Scientist: The target is complement C1q-like protein 4 from Ostreidae: MNALVNVSTRIGFTAGATSINTTWNSGTLVFPKVITNVGNGYNPSDGVFTAPRAGVYVFFVNVQGYNTQTIYVDIVLNGAIKVRTMANTYYDAGPNLAVLSLQRGDRVWIKHYSGQGYTTHSDSPITTFSGFLI

The starting binder is a nanobody, numbered sequentially along its chain: EVQLVESGGGLVQPGGSLRLSCAASGGTSSFNIMGWFRQAPGKEREFVAAILISGGATAYADSVKGRFTISADNSKNTAYLQMNSLKPEDTAVYYCAKANDDFELDWGQGTLVTVSS

Modelled complex:
Amino acid sequence: MNALVNVSTRIGFTAGATSINTTWNSGTLVFPKVITNVGNGYNPSDGVFTAPRAGVYVFFVNVQGYNTQTIYVDIVLNGAIKVRTMANTYYDAGPNLAVLSLQRGDRVWIKHYSGQGYTTHSDSPITTFSGFLI
Amino acid sequence: EVQLVESGGGLVQPGGSLRLSCAASGGTSSFNIMGWFRQAPGKEREFVAAILISGGATAYADSVKGRFTISADNSKNTAYLQMNSLKPEDTAVYYCAKANDDFELDWGQGTLVTVSS
Repeated sequence: MNALVNVSTRIGFTAGATSINTTWNSGTLVFPKVITNVGNGYNPSDGVFTAPRAGVYVFFVNVQGYNTQTIYVDIVLNGAIKVRTMANTYYDAGPNLAVLSLQRGDRVWIKHYSGQGYTTHSDSPITTFSGFLI
Repeated sequence: EVQLVESGGGLVQPGGSLRLSCAASGGTSSFNIMGWFRQAPGKEREFVAAILISGGATAYADSVKGRFTISADNSKNTAYLQMNSLKPEDTAVYYCAKANDDFELDWGQGTLVTVSS
């Protein structure tokens, strides 16, 4: 229970990749399958979470390496790298998380650093990006 | 409803160690994240450490990095906080927390840690 005066304005999202993609390997990583998006901070068109409200947020990412390649990605805040994770070869998983103090309008996304990722399983995303206000 | 039971708090001298435990029961969550927060007298509750239970990924507040270690036993739904090299400024009530599917934290009742000479 929030001890705040605000209404139940929960903020949180989970999004994932929606297709098998052996070439997911550059730029801002867009997670187009919205599993949940309470507070509408996550934009599945560009892969960016924009904080609707100031506060302390948890963000986490899981990636999976493709075949003989590793994958490295960063959780970034306004372009600044905050944490990095990697997944080893042969479909290993690479989860990491960051706890970040944000102001309204701050932007958080997953940035490719190196390597090649495996983005989904046919029924459920393996590669995901999530966050919520604590 | 999730229930969180903390244990392991107490009085310890500076430089000493304590290990906190938090056992979670009830409820279900897609987010399997547990963590510790603390609240010193007259201050706001602050983040200490978090762990992604199934994957083992961790995050720490800067003030505790290198001294505190969060770990988990997924089979027991239990998170642990090993606190080494304790300082008087670590004195606080330590709360266990677990994220639920509504993106809220469920909280334990807290366990007091006092570090004084």

Colleague: All the structures and shifts in binding here are predictions, not measurements.

Scientist: In the binder's CDR3, F103 rests against target G12, T36, V38 and F132. Does F103N compromise recognition of the target?

Colleague: Yes, recognition is predicted to suffer, so F103 stays. No reliable binding pose emerges. A small, polar asparagine probably cannot cover this largely nonpolar patch as the ring does.

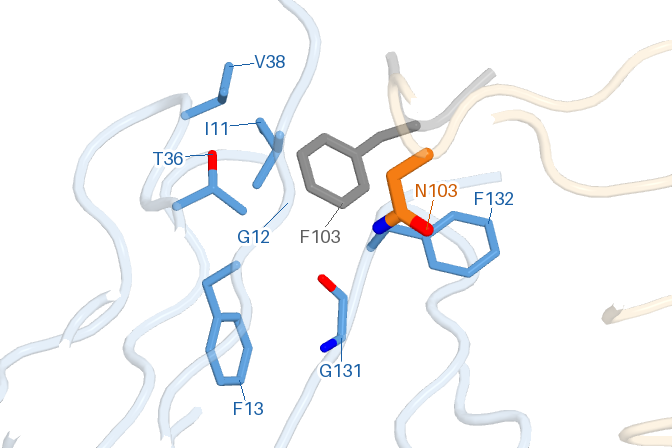
F103N overlaid on the earlier pose near target G12, T36, V38 and F132, with the old side chain gray, the new one orange and target residues blue. Each close-up shows one of several predicted models, with close polar atoms joined by dashes; a bond that most other predictions lack is treated as absent in the text.

Scientist: A57 in CDR2 sits against target N96 and L97. Could A57F weaken the interaction?

Colleague: Yes, it likely weakens it, and alanine is kept. The variant's placement is uncertain, but there may be too little room for a ring.

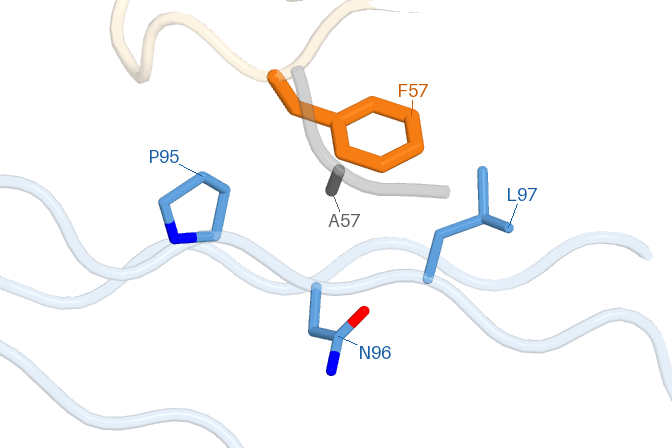
A57F beside target P95, N96 and L97.

Scientist: F31 in CDR1 leans on target F60. What's the likely effect of F31I?

Colleague: A predicted gain in binding, making this the working design. I31 only grazes target F60, while binder L105 picks up target F132. The smaller side chain may let the nanobody settle more comfortably.

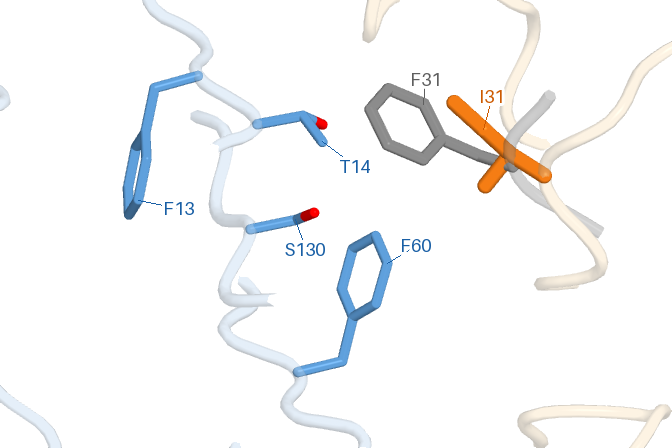
F31I near target F13, T14, F60 and S130.

Scientist: G55 in CDR2 just brushes target P95. Does G55S compromise recognition?

Colleague: Yes, modelled recognition declines, so the change is dropped. Serine makes fuller contact with target P95, but binder L52 loses its own contact there, which may be a poor trade.

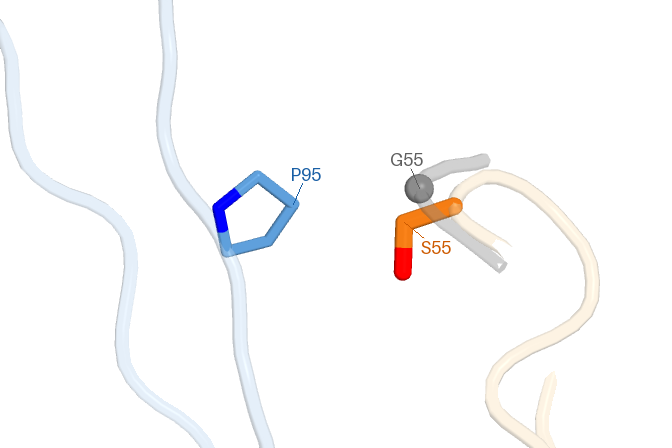
G55S beside target P95.

Scientist: L52 in CDR2 meets target P95, and binder F103 now covers target G12, F13, T36 and F132. Could L52W with F103I weaken the interaction?

Colleague: Yes, it is expected to weaken greatly, and neither is kept. There is no dependable pose. Tryptophan's bulk or the loss of the flat ring at 103 could be responsible.

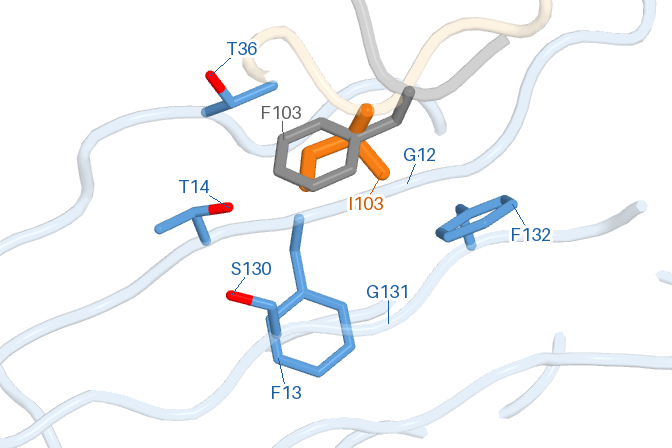
F103I among target G12, F13, T36 and F132.

Scientist: A99 in CDR3 lies against target F132. What's the likely effect of A99W?

Colleague: A large predicted loss, so A99 stays. The complex cannot be modelled with confidence. Alanine probably occupies a tight space that cannot take tryptophan's double ring.

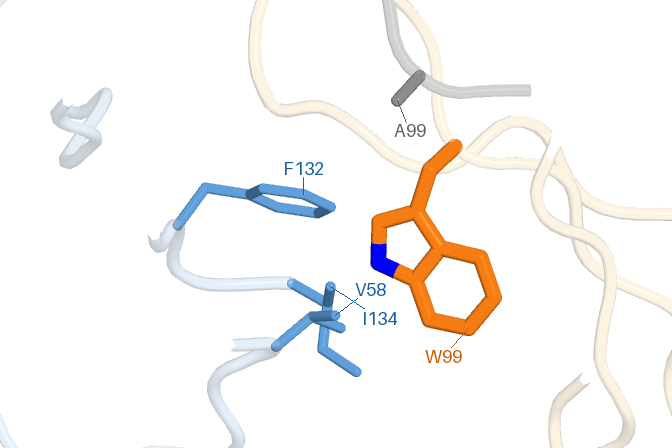
A99W near target V58, F132 and I134.

Scientist: T58 in CDR2 skims target L97, and L105 in CDR3 contacts target F132 and I134. Does T58Y with L105V compromise recognition?

Colleague: Yes, severely in the prediction, and the pair is discarded. Without a trustworthy pose, contacts cannot explain the loss, and this trial doesn't separate the two changes.

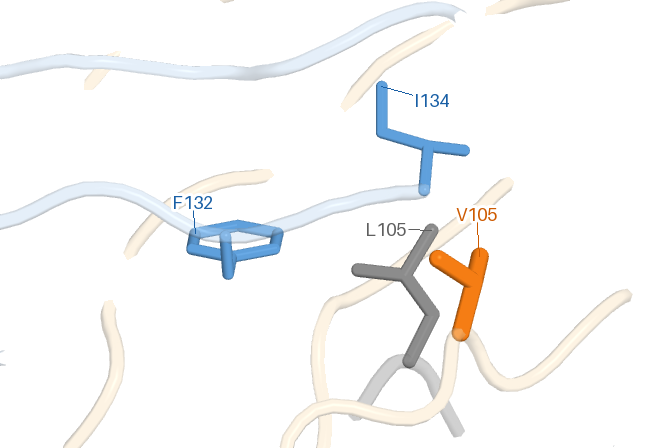
L105V beside target F132 and I134.

Scientist: In CDR1, I31 grazes target F60 and I33 presses against it. Could I31Y with I33M weaken the interaction?

Colleague: Yes, a steep drop is predicted, so both isoleucines remain. The binding geometry is unclear. Tyrosine may bring back unwanted bulk at 31, or flexible methionine may fit poorly at 33.

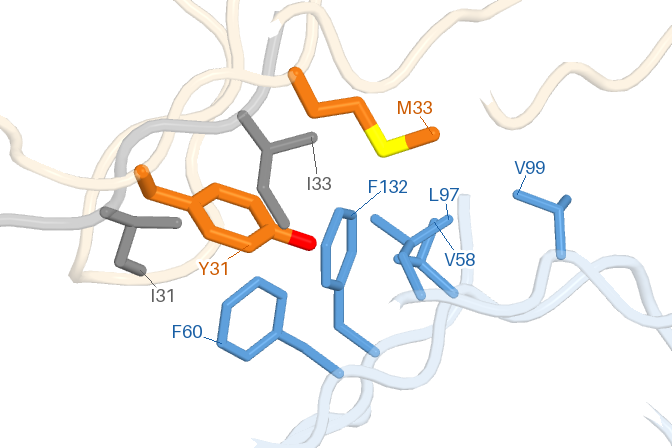
I31Y and I33M near target V58, F60, L97 and F132.

Scientist: Binder I33 still contacts target F60, and binder L105 meets target F132 and I134. What's the likely effect of I33F with L105V?

Colleague: A large gain in predicted binding, and both enter the working design. F33 reaches target V58, F132 and I134, while V105 keeps leucine's partners. Binder L52 switches from target P95 to F60, and framework W107 gains target I134. The ring plausibly fills a hydrophobic hollow while the shorter valine makes room, though neither change can be credited alone.

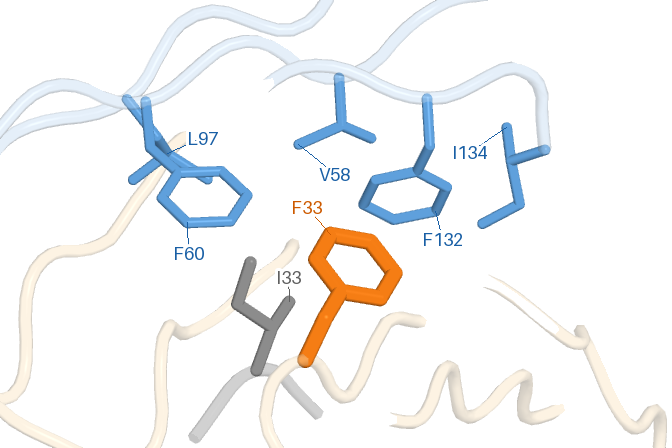
I33F among target V58, F60, F132 and I134.

Scientist: Binder G55 lightly touches target P95, and D102 in CDR3 makes a backbone hydrogen bond to target R10. Does G55S with D102N compromise recognition?

Colleague: No, predicted recognition improves, and both are carried forward. S55 settles against target P95, and N102 keeps the hydrogen bond, which needs no side-chain charge. Since G55S alone is unfavorable in the earlier design, the gain could reflect D102N, the pairing, or the fact that binder L52 no longer has a P95 contact to lose.

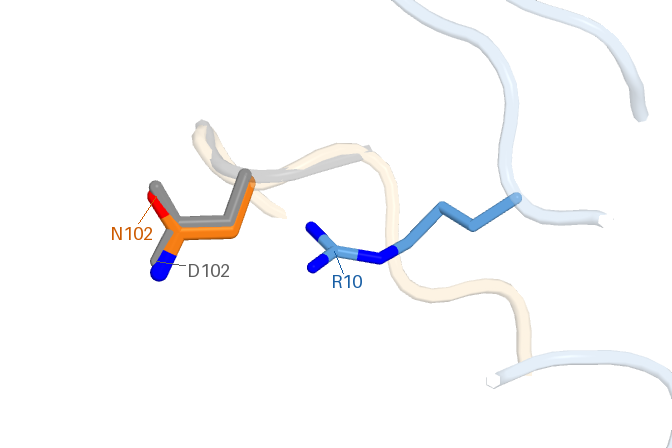
D102N beside target R10.

Scientist: Binder N102 holds that bond to target R10, and binder F103 spans target G12, F13, T36, F60 and F132. Could N102W with F103V weaken the interaction?

Colleague: Yes, it is predicted to weaken sharply, so neither is adopted. W102 lands on target F60, S130 and F132, while V103 meets target R10 and V38. Binder E104 gains a salt bridge to target R10, but binder L52 loses target L97. Apparently a ring next door does not replace the one at 103.

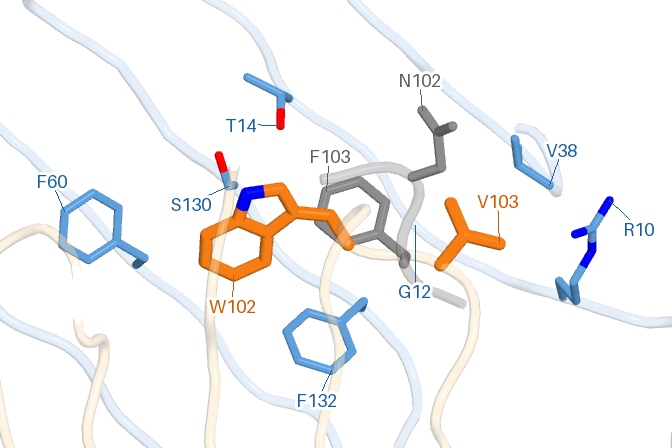
N102W and F103V near target R10, V38, F60, S130 and F132.

Scientist: Binder V105 nestles against target F132 and I134. What's the likely effect of V105Y?

Colleague: A major loss in computed binding, so valine stays. No convincing pose is found. Tyrosine is probably too large where binder F33 already contacts the same target residues.

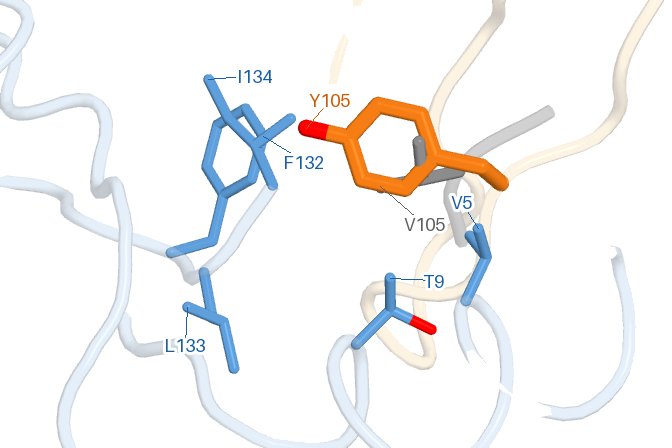
V105Y near target F132, L133 and I134.

Scientist: Binder F33 and V105 share target F132 and I134, with F33 also on target V58. Does F33L with V105F compromise recognition?

Colleague: Yes, recognition is expected to fall markedly, and the working design stands. L33 loses target I134, F105 loses target F132, and binder W107 comes away from I134. The pair is still hydrophobic, so where the ring sits seems to matter.

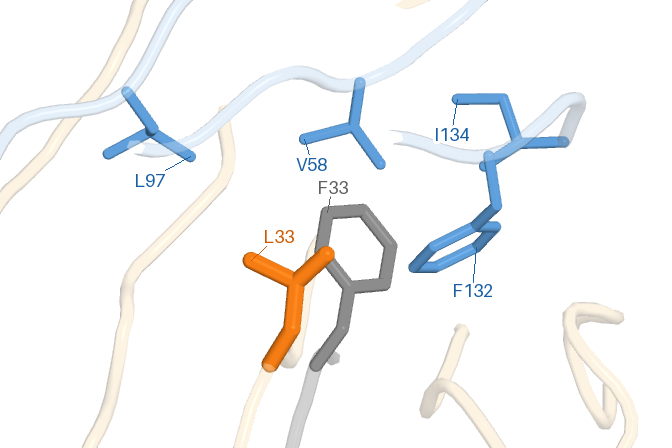
F33L among target V58, L97, F132 and I134.

Scientist: Binder L52 contacts target F60 and L97, while E104 in CDR3 only just reaches target R10. Could L52F with E104L weaken the interaction?

Colleague: Yes, the predicted weakening is large, and both are dropped. Yet F52 keeps its partners and adds target V58, and L104 lies along target R10, so the contacts don't explain it. Removing a negative charge near arginine is one possible cost.

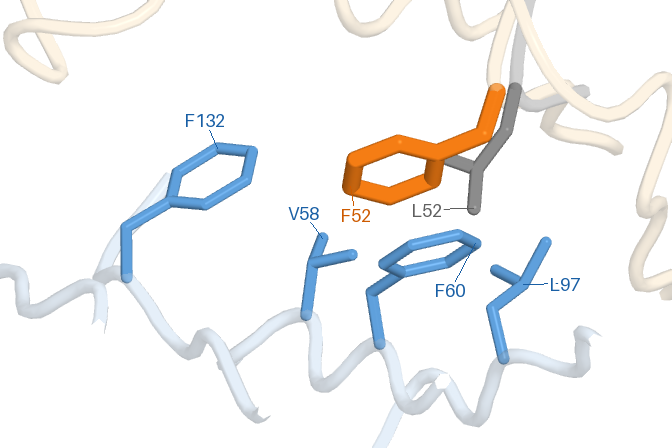
L52F among target V58, F60, L97 and F132.

Scientist: Binder A57 now has only faint contact with target P95, N96 and L97. What's the likely effect of A57W?

Colleague: A heavy predicted loss, so alanine remains. W57 rests on target P95, and binder S55 loses that contact. As with phenylalanine here, a bulky ring probably disturbs the fit of CDR2.

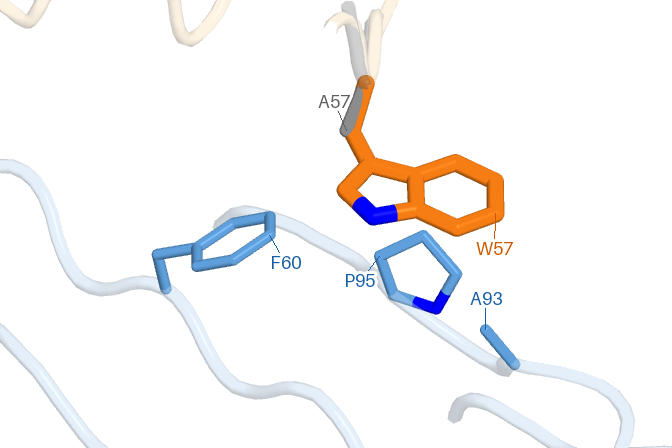
A57W near target F60, A93 and P95, with the old binder overlaid on the new pose.

Scientist: Binder F33 touches target V58, F132 and I134, and binder L52 touches target F60 and L97. Does F33W with L52P compromise recognition?

Colleague: Yes, modelled recognition is far poorer, and neither is retained. The binder cannot be placed reliably. Tryptophan may overfill the hollow, or proline may distort CDR2 while giving up leucine's reach.

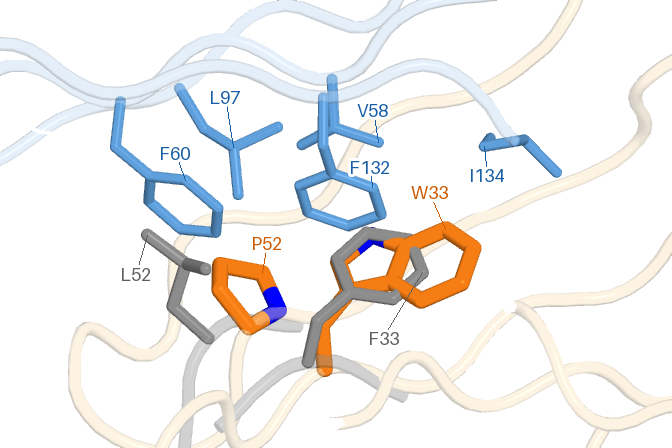
F33W and L52P near target V58, F60, L97, F132 and I134.

Scientist: I53 in CDR2 has no consistent contact with the target. Could I53L weaken the interaction?

Colleague: Unlikely; it is predicted to stay similar, and the working design keeps I53. Leucine finds no lasting partner either, which probably explains why this conservative change matters little.

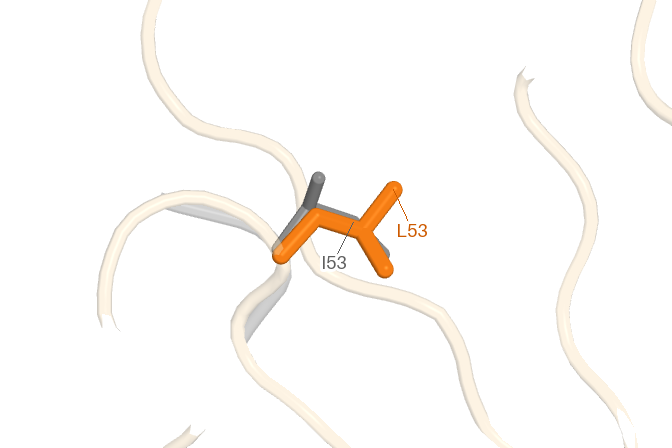
I53L, with no target residue close enough to draw.

Scientist: Binder T58 brushes target N96 and L97, and binder F103 still covers target G12, F13, T36, F60 and F132. What's the likely effect of T58I with F103Q?

Colleague: A loss in predicted binding, so both are set aside. I58 merely skims target L97. Q103 keeps target G12 and F132 and hydrogen-bonds to target T14, but loses the ring's other contacts. That bond may not repay the lost packing, although T58I could also contribute.

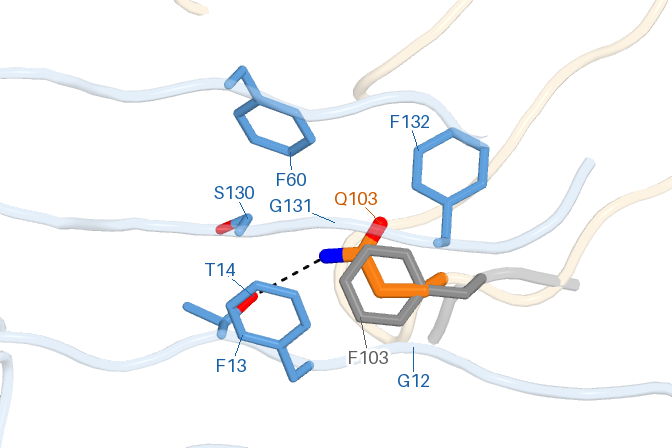
F103Q among target G12, F13, T14, F60 and F132.

Scientist: Which design comes out best overall?

Colleague: The one carrying F31I, I33F, G55S, D102N and L105V, which has a confidently modelled interface and is predicted to bind far better than the start: EVQLVESGGGLVQPGGSLRLSCAASGGTSSINFMGWFRQAPGKEREFVAAILISSGATAYADSVKGRFTISADNSKNTAYLQMNSLKPEDTAVYYCAKANDNFEVDWGQGTLVTVSS

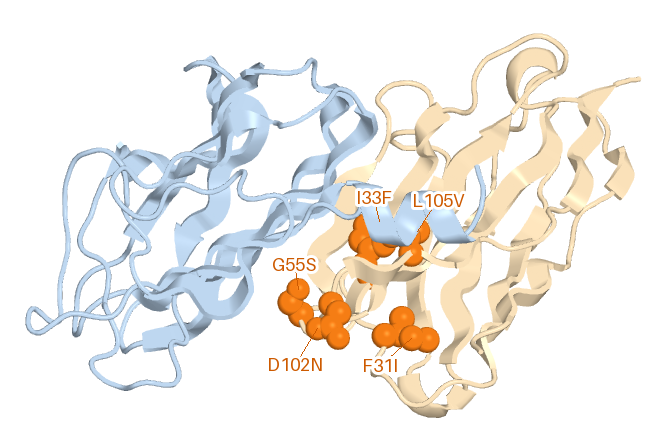
The final complex, with the target pale blue, the binder pale orange and the side chains that differ from the start as orange spheres.

Scientist: What does this target want from a binder?

Colleague: The predictions favor closely fitted hydrophobic side chains over its strands. Binder F33 covers target V58, F132 and I134, and binder F103 covers target G12, F13, T36, F60 and F132. Alongside these rings they favor nonaromatic residues: isoleucine at 31, leucine at 52 against target F60 and L97, and compact A99 and V105 against target F132.

Binder F37 and W107 add framework contacts with target I134, while binder F47 and A59 meet target V99 and L97, respectively. Small polar S55 and N102 are favored as a pair, the first against target P95 and the second bonded through its backbone to target R10.

The predictions argue against bulky rings at binder positions 57, 99 and 105, and every variant replacing F103 fares worse. Extra contacts, even a salt bridge or hydrogen bond, do not assure better predicted binding when the existing hydrophobic fit is disturbed.